# Designing a minibinder for a phage tail terminator protein

The target is a phage tail terminator family protein from Anaerotignum.

Target sequence: MADIGTAVAGFTDILESEFDIPVIDKDIEEDFPRPAFIIQTENITHDRIGLYPHDNFDLEIYYFSPNRYSGYADLYGIMQRIQELLSVDRVTFPDGYMIPTEEQDYALDRKDMTLKVTVNVDMVHPYTEPEGELMEVLNDRIKGYEKEG

Starting binder: GIFQEVAEAARRSAEEAIRTARRLAEELRSKRGRSERDKRNIRLLAKAERFARNDPDEGRRFAETLAEEFDQ

In silico complex, binder last:
């Protein structure tokens, strides 16, 4: 969960750096001033690849346009800028953590003048073996690498 | 398998692991009609590269784990 929060904070920082638009902590059904971004997470799963903790979730970015008459053009403009921002294989945060951003979905809602961006985030975390457990790993770390040659 | 190749490279050096993971990912990206397995493997190779860059021993162990889980 802390690592999911780090990803959300990182995307918040990215959005606030690129746009002069607040990222707010509100339910999408509440009233709030526009323009605004809201970030949510969905479909959170946690398992392991071997001993390595593995998190996968959808990060949902909502943008709320204030322009009722040409809001769709505004939505396209924001979408294009977000597409450019996320066009790399991965997004790097200040602490060096990287999130792959290859799968992105964009949905525009003309009734609410809202853009929804969905980014699938797949995170594999480091594993540190506790001392005195799994002797196989300890033997592997003892010099020589004779297990492999 | 591709992850065993990364693991073998990692046993020689972190630099070799990084180069091998990048090369294999590039080979998969250049395929016509990439499968879901290919897409998954590209993501896992990127993670292996990151681990090797951050900690050579952890990178080697992670590559070995990937070989066990995905190379069959």
């Amino acid at each position: 969960m802390a690592d999911i929060g780090t990803a959300v904070a990182g995307f918040t920082d990215i959005l606030e750096s690129e746009f002069d638009i607040p990222v707010i902590d509100k339910d999408i059904e509440e009233d709030f001033p526009r323009p605004a971004f809201i970030i949510q997470t969905e479909n959170i799963t946690h398992d392991r690849i071997g001993l390595y903790p593995h998190d996968n979730f959808d990060l949902e970015i909502y943008y709320f346009s204030p322009n009722r008459y040409s809001g769709y053009a505004d939505l396209y403009g924001i979408m294009q800028r977000i597409q450019e921002l996320l066009s790399v294989d991965r997004v790097t945060f200040p602490d060096g953590y990287m999130i792959p951003t290859e799968e992105q979905d964009y949905a525009l809602d003309r009734k609410d003048m809202t853009l929804k961006v969905t980014v699938n985030v797949d995170m594999v975390h480091p594993y540190t073996e506790p001392e005195g457990e799994l002797m196989e790993v300890l033997n592997d770390r003892i010099k020589g690498y004779e297990k492999e040659g | 398998g591709i992850f065993q190749e990364v693991a073998e490279a990692a046993r020689r050096s972190a630099e070799e692991a990084i180069r091998t993971a990048r090369r294999l990912a590039e080979e998969l990206r250049s395929k016509r009609g990439r499968s879901e397995r290919d897409k998954r493997n590209i993501r896992l190779l990127a993670k292996a590269e990151r681990f090797a860059r951050n900690d050579p021993d952890e990178g080697r162990r992670f590559a070995e784990t990937l070989a066990e889980e995905f190379d069959q």

All structures and shifts in binding described here are computed by a model, not measured.

## Helix 4 and the flanks of the site

What does F62M do in the binder's helix 4?

Prediction: Computed binding goes down. F62 rests against the target's Y52 and V124, and its backbone hydrogen-bonds to Y52. With methionine, the model cannot place the binder reliably. A flexible chain probably fills this spot less well than a flat ring.

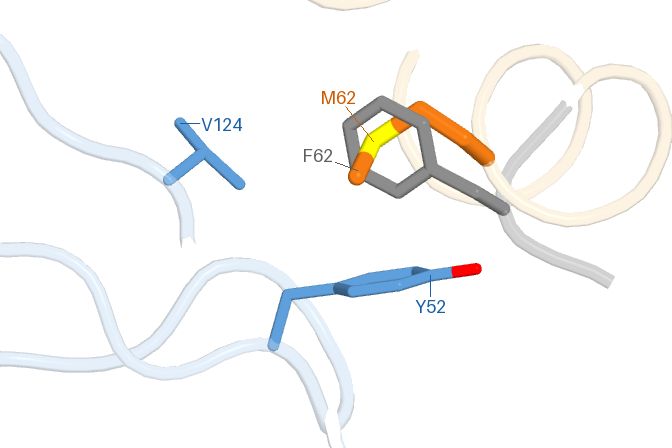
F62M beside target Y52 and V124, with the old side chain gray, the new one orange and target residues blue. Dashes in these pictures mark polar contacts in a single prediction; the text follows the consensus of the predictions, so the two can differ.

How does R29K/E58Q fare?

Prediction: The pair is expected to hurt. In the parent, R29 forms a salt bridge with target D89, while E58 touches and hydrogen-bonds to target Y52. The new design has no dependable pose, and either change could be responsible.

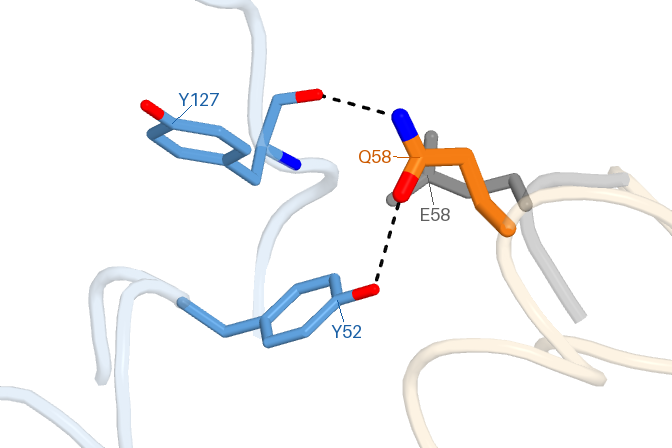
E58Q with target Y52 and Y127.

What happens with R43Y in helix 3?

Prediction: It lowers computed binding. Binder R43 only grazes the target's E103, yet tyrosine leaves the binding mode uncertain. So faint a contact does not explain the result.

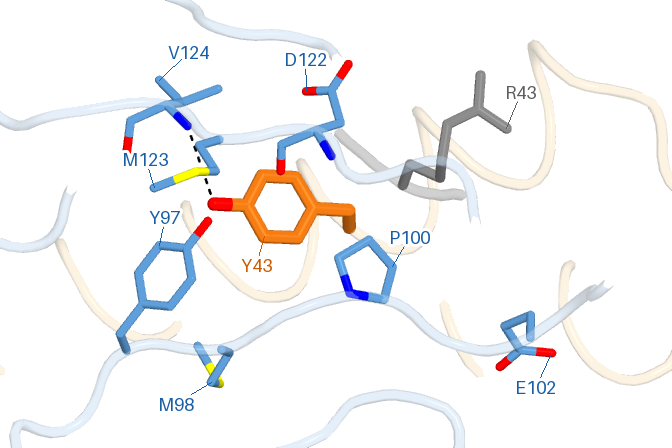
R43Y with target residues including Y97, E102 and D122.

What is the effect of E58D?

Prediction: Computed binding holds about level, so the parent stays. Aspartate keeps both the packing and the hydrogen bond with target Y52, suggesting that a shorter acid can do the same job.

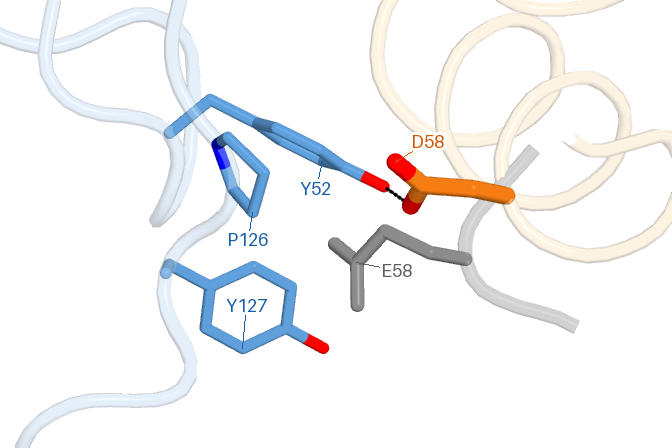
E58D with target Y52, P126 and Y127.

And R11K/E58W?

Prediction: Computed binding falls, and no trustworthy pose emerges. Binder R11, in helix 1, has no lasting contact with the target. Replacing the acid beside target Y52 with a bulky ring is the likelier cause, though it is not tested alone.

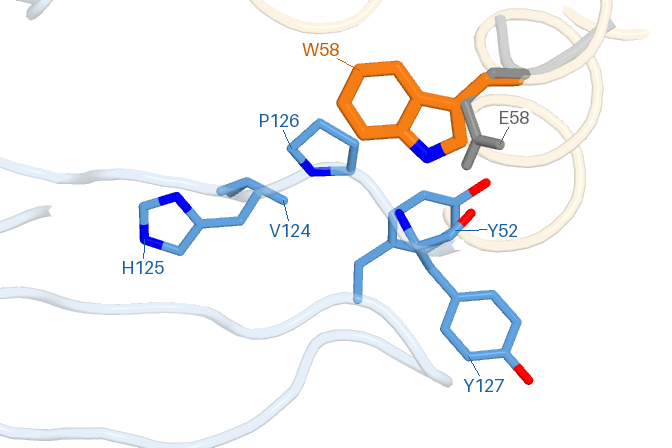
E58W laid onto the parent's pose, with target Y52 and V124 through Y127.

## Helix 3 opposite Y97 and D122

What does K47H do?

Prediction: Computed binding goes up sharply, and this design becomes the parent. Lysine forms a salt bridge with target D122 and hydrogen-bonds to its backbone. Histidine trades the bridge for a hydrogen bond to the D122 side chain, keeping the backbone bond and the packing against target M123 and V124. Binder E58 also gains a hydrogen bond to the backbone of target Y127. A compact polar ring may seat better here than a long, mobile chain.

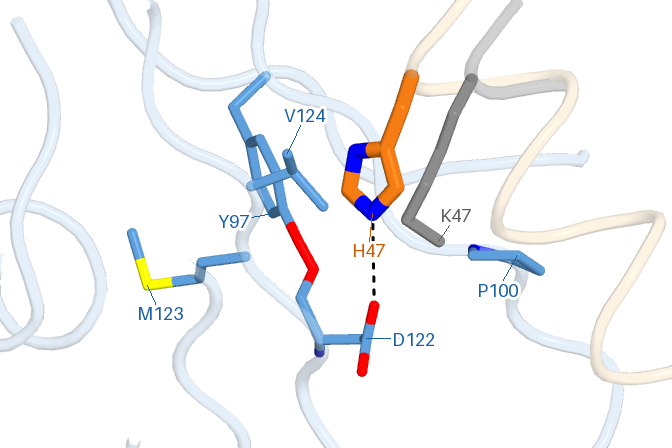
K47H with target Y97, P100, D122, M123 and V124.

How does Q4E/R50E turn out?

Prediction: The pair is expected to help and is carried forward. Binder position 4 stays clear of the target. R50 lies against target G96 and Y97 and hydrogen-bonds to the V124 backbone, whereas E50 lies against Y97 and R90, forming a salt bridge with the latter. The pose shifts too: binder R29 switches its salt bridge from target E102 to D89, and binder R34 takes up E102. Matching the charge of R90 plausibly contributes, but neither change is isolated.

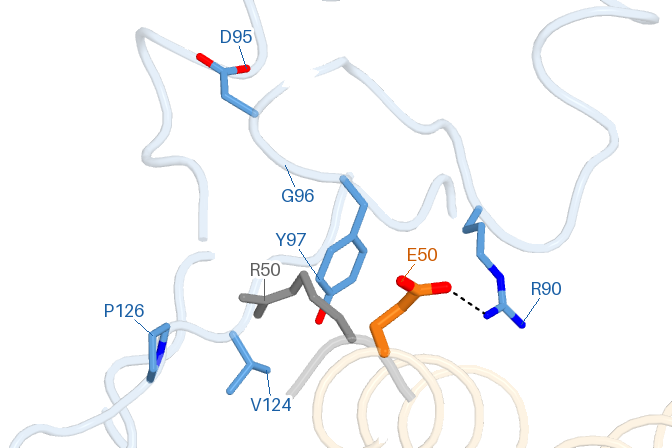
R50E with target residues including R90, Y97 and V124.

What comes of H47Y?

Prediction: Computed binding drops. In the current parent, H47 hydrogen-bonds to target Y97 and D122 and nestles among Y97, I99, M123 and V124. Tyrosine keeps the Y97 bond and reaches M98 and P100, but loses I99 and bonds to D122 only through that residue's backbone. Nearby, binder R43 loses its packing with target T101, and binder E50 with target R90. The larger ring seems to unsettle the fit.

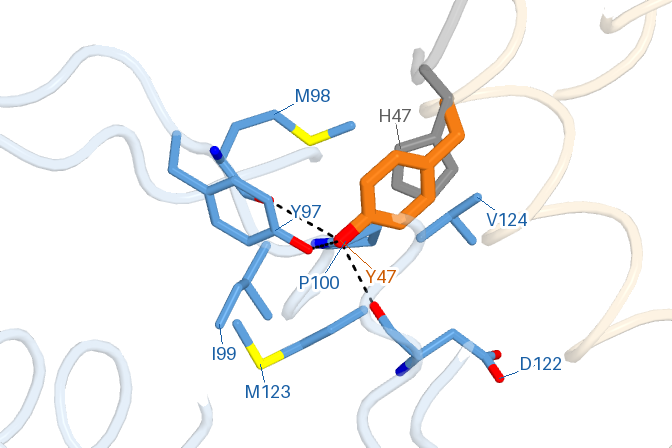
H47Y with target Y97 through P100 and D122 through V124.

What about H47F?

Prediction: This is also expected to hurt. Phenylalanine touches much the same surface as tyrosine, misses target I99 and forms no hydrogen bonds. Both results suggest that histidine's size and its bond to the target's D122 side chain matter more than extra aromatic surface.

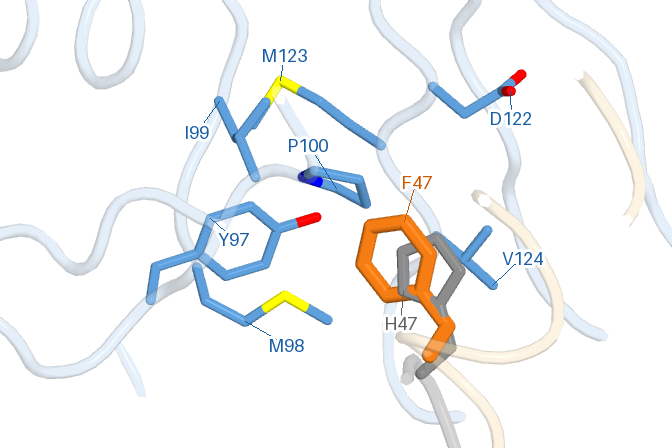
H47F with target Y97 through P100 and D122 through V124.

## The rim and the Y52 patch

What does E69D do in helix 4?

Prediction: Computed binding is essentially unchanged, and the parent is kept. Glutamate skims target G50, and aspartate skims I49 and G50. Binder F70 loses contact with target I49, apparently at little cost.

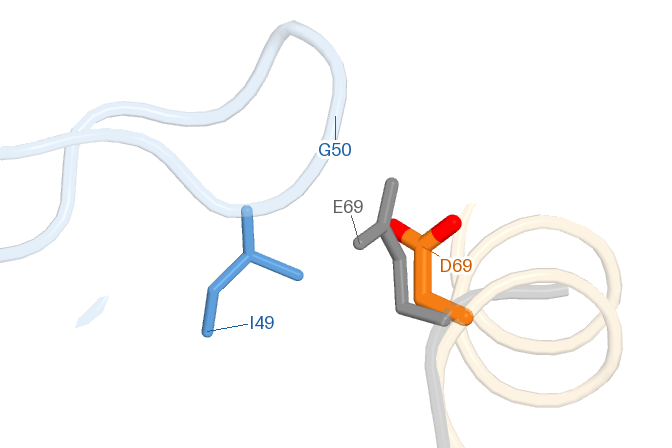
E69D with target I49 and G50.

How does R53P fare in helix 3?

Prediction: Computed binding goes down steeply. Proline removes a positive charge near the target's R90 and makes no stable contact itself. Meanwhile, binder H47 loses its hydrogen bond to target Y97 and its packing with I99, and binder R43 leaves target T101. Proline lacks a backbone NH and probably distorts the helix, outweighing any relief from repulsion.

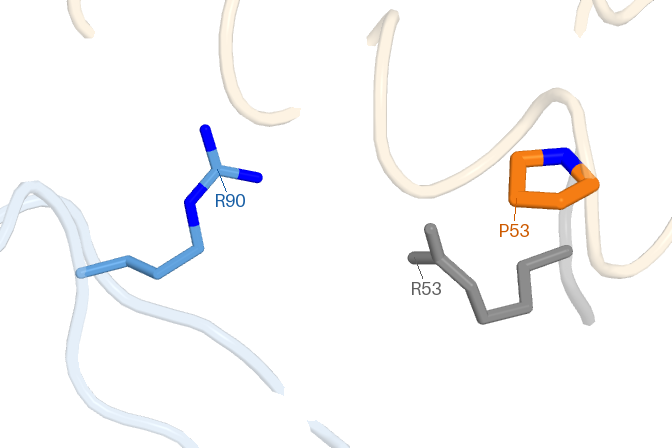
R53P with target R90.

What follows from R34E, in a binder loop?

Prediction: It makes little difference to computed binding and is not adopted. The salt bridge to target E102 disappears, and glutamate finds no new partner. This peripheral charge pair seems dispensable.

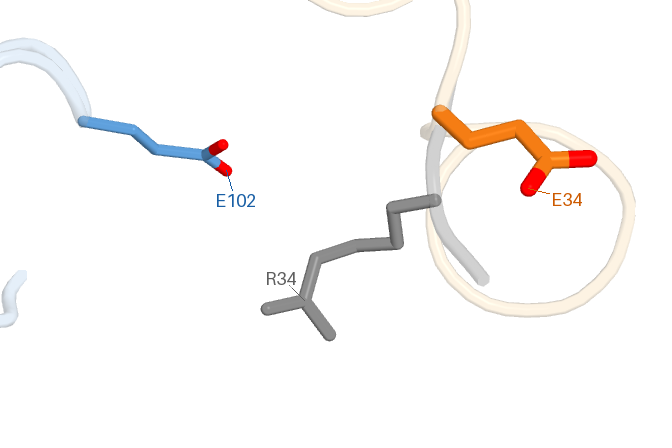
R34E with target E102.

What is the effect of F51S?

Prediction: The change is expected to hurt. Binder F51, in helix 3, contacts the target's M1, Y52, V124, H125 and P126. Serine holds none of these, and binder F70 also leaves target I49. A small polar group likely leaves this largely hydrophobic patch uncovered.

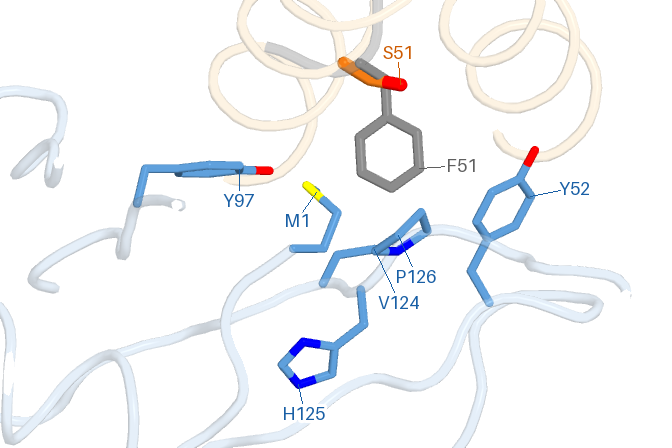
F51S with target residues including Y52, V124 and P126.

And F51Y/L66H?

Prediction: Computed binding falls a long way. Tyrosine hydrogen-bonds to the backbone of target H125, but retains only Y52 among its packing partners. In helix 4, L66 merely brushes target I49, while histidine presses against I49 and Y52 and hydrogen-bonds to target H54. The new polar bonds may not repay the lost hydrophobic packing, though the changes cannot be judged separately.

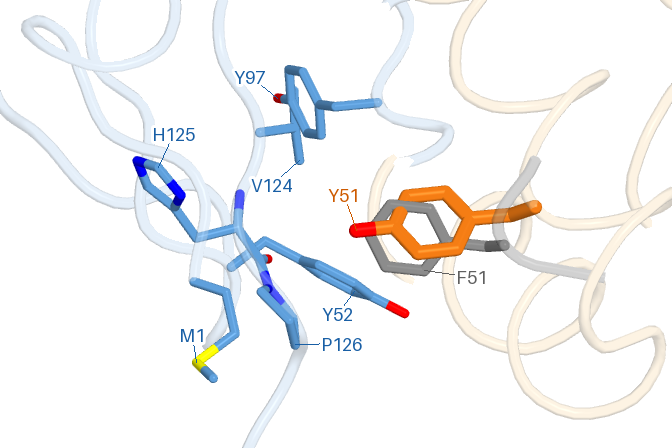
F51Y with target residues including Y52, H125 and P126.

## Helix 3 opposite D89 and R90

What happens with E49R/E58V?

Prediction: Computed binding declines. Binder E49 forms a salt bridge with target R90, whereas arginine pairs with neighboring D89. Valine at binder position 58 scarcely reaches target Y52, which glutamate lies against. Either loss could account for the result.

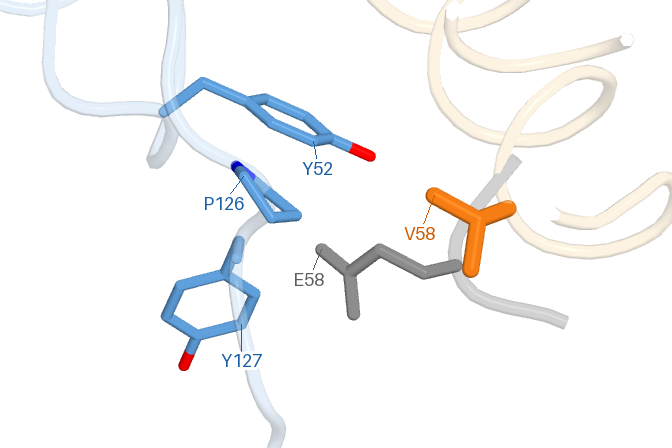
E58V with target Y52, P126 and Y127.

What does A46V do?

Prediction: Computed binding goes up, and the change joins the parent. Alanine only just reaches the target's D89, R90 and I99, while valine sits snugly against them. Its extra methyl groups probably fill a small gap.

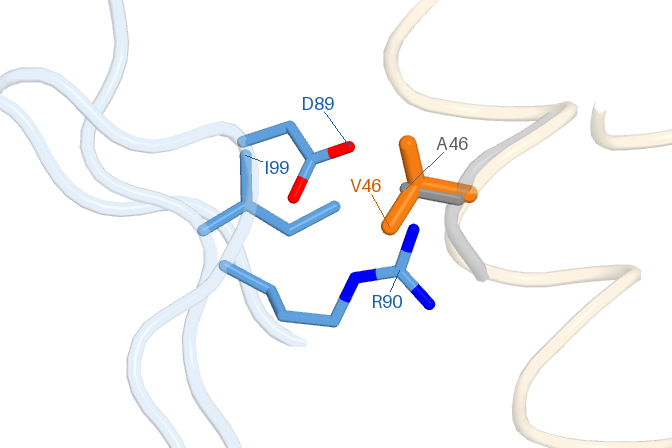
A46V with target D89, R90 and I99.

How does E49I turn out?

Prediction: It is expected to hurt badly. Isoleucine gives up the salt bridge to target R90 and makes no lasting contact. Binder V46 also loses R90, binder K39 leaves target E102, and binder E58 loses its bond to the target's Y127 backbone. The acid may hold R90 in place for neighboring contacts, which would also fit the E49R/E58V result.

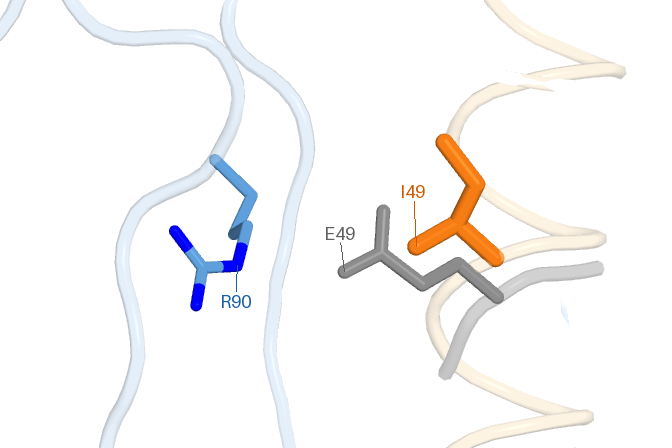
Binder change E49I with target R90.

## What the predictions favor

The best design carries Q4E, A46V, H47 from K47H, and R50E. It has a confidently modelled interface and far better computed binding than the start.

Final binder: GIFEEVAEAARRSAEEAIRTARRLAEELRSKRGRSERDKRNIRLLVHAEEFARNDPDEGRRFAETLAEEFDQ

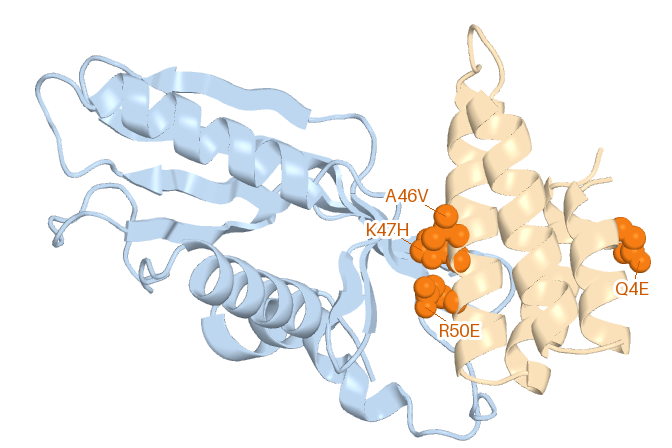
The final complex, with the target pale blue, the binder pale orange and side chains that differ from the start as orange spheres.

The predictions favor a binder anchored by helices 3 and 4. Histidine at binder position 47 suits the site between target Y97 and D122 better than lysine, tyrosine or phenylalanine. Valine at 46 fills the space beside target I99. Acids at binder positions 49 and 50 complement target R90, although the evidence for 50 comes from a paired change.

The patch around target Y52 and V124 favors phenylalanine at binder positions 51 and 62, with either glutamate or aspartate at 58. Binder positions 34 and 69 tolerate the changes tried.

The predictions argue against proline at binder position 53, tyrosine at 43, removing the acid at 49, and giving up the aromatic rings at 51 or 62.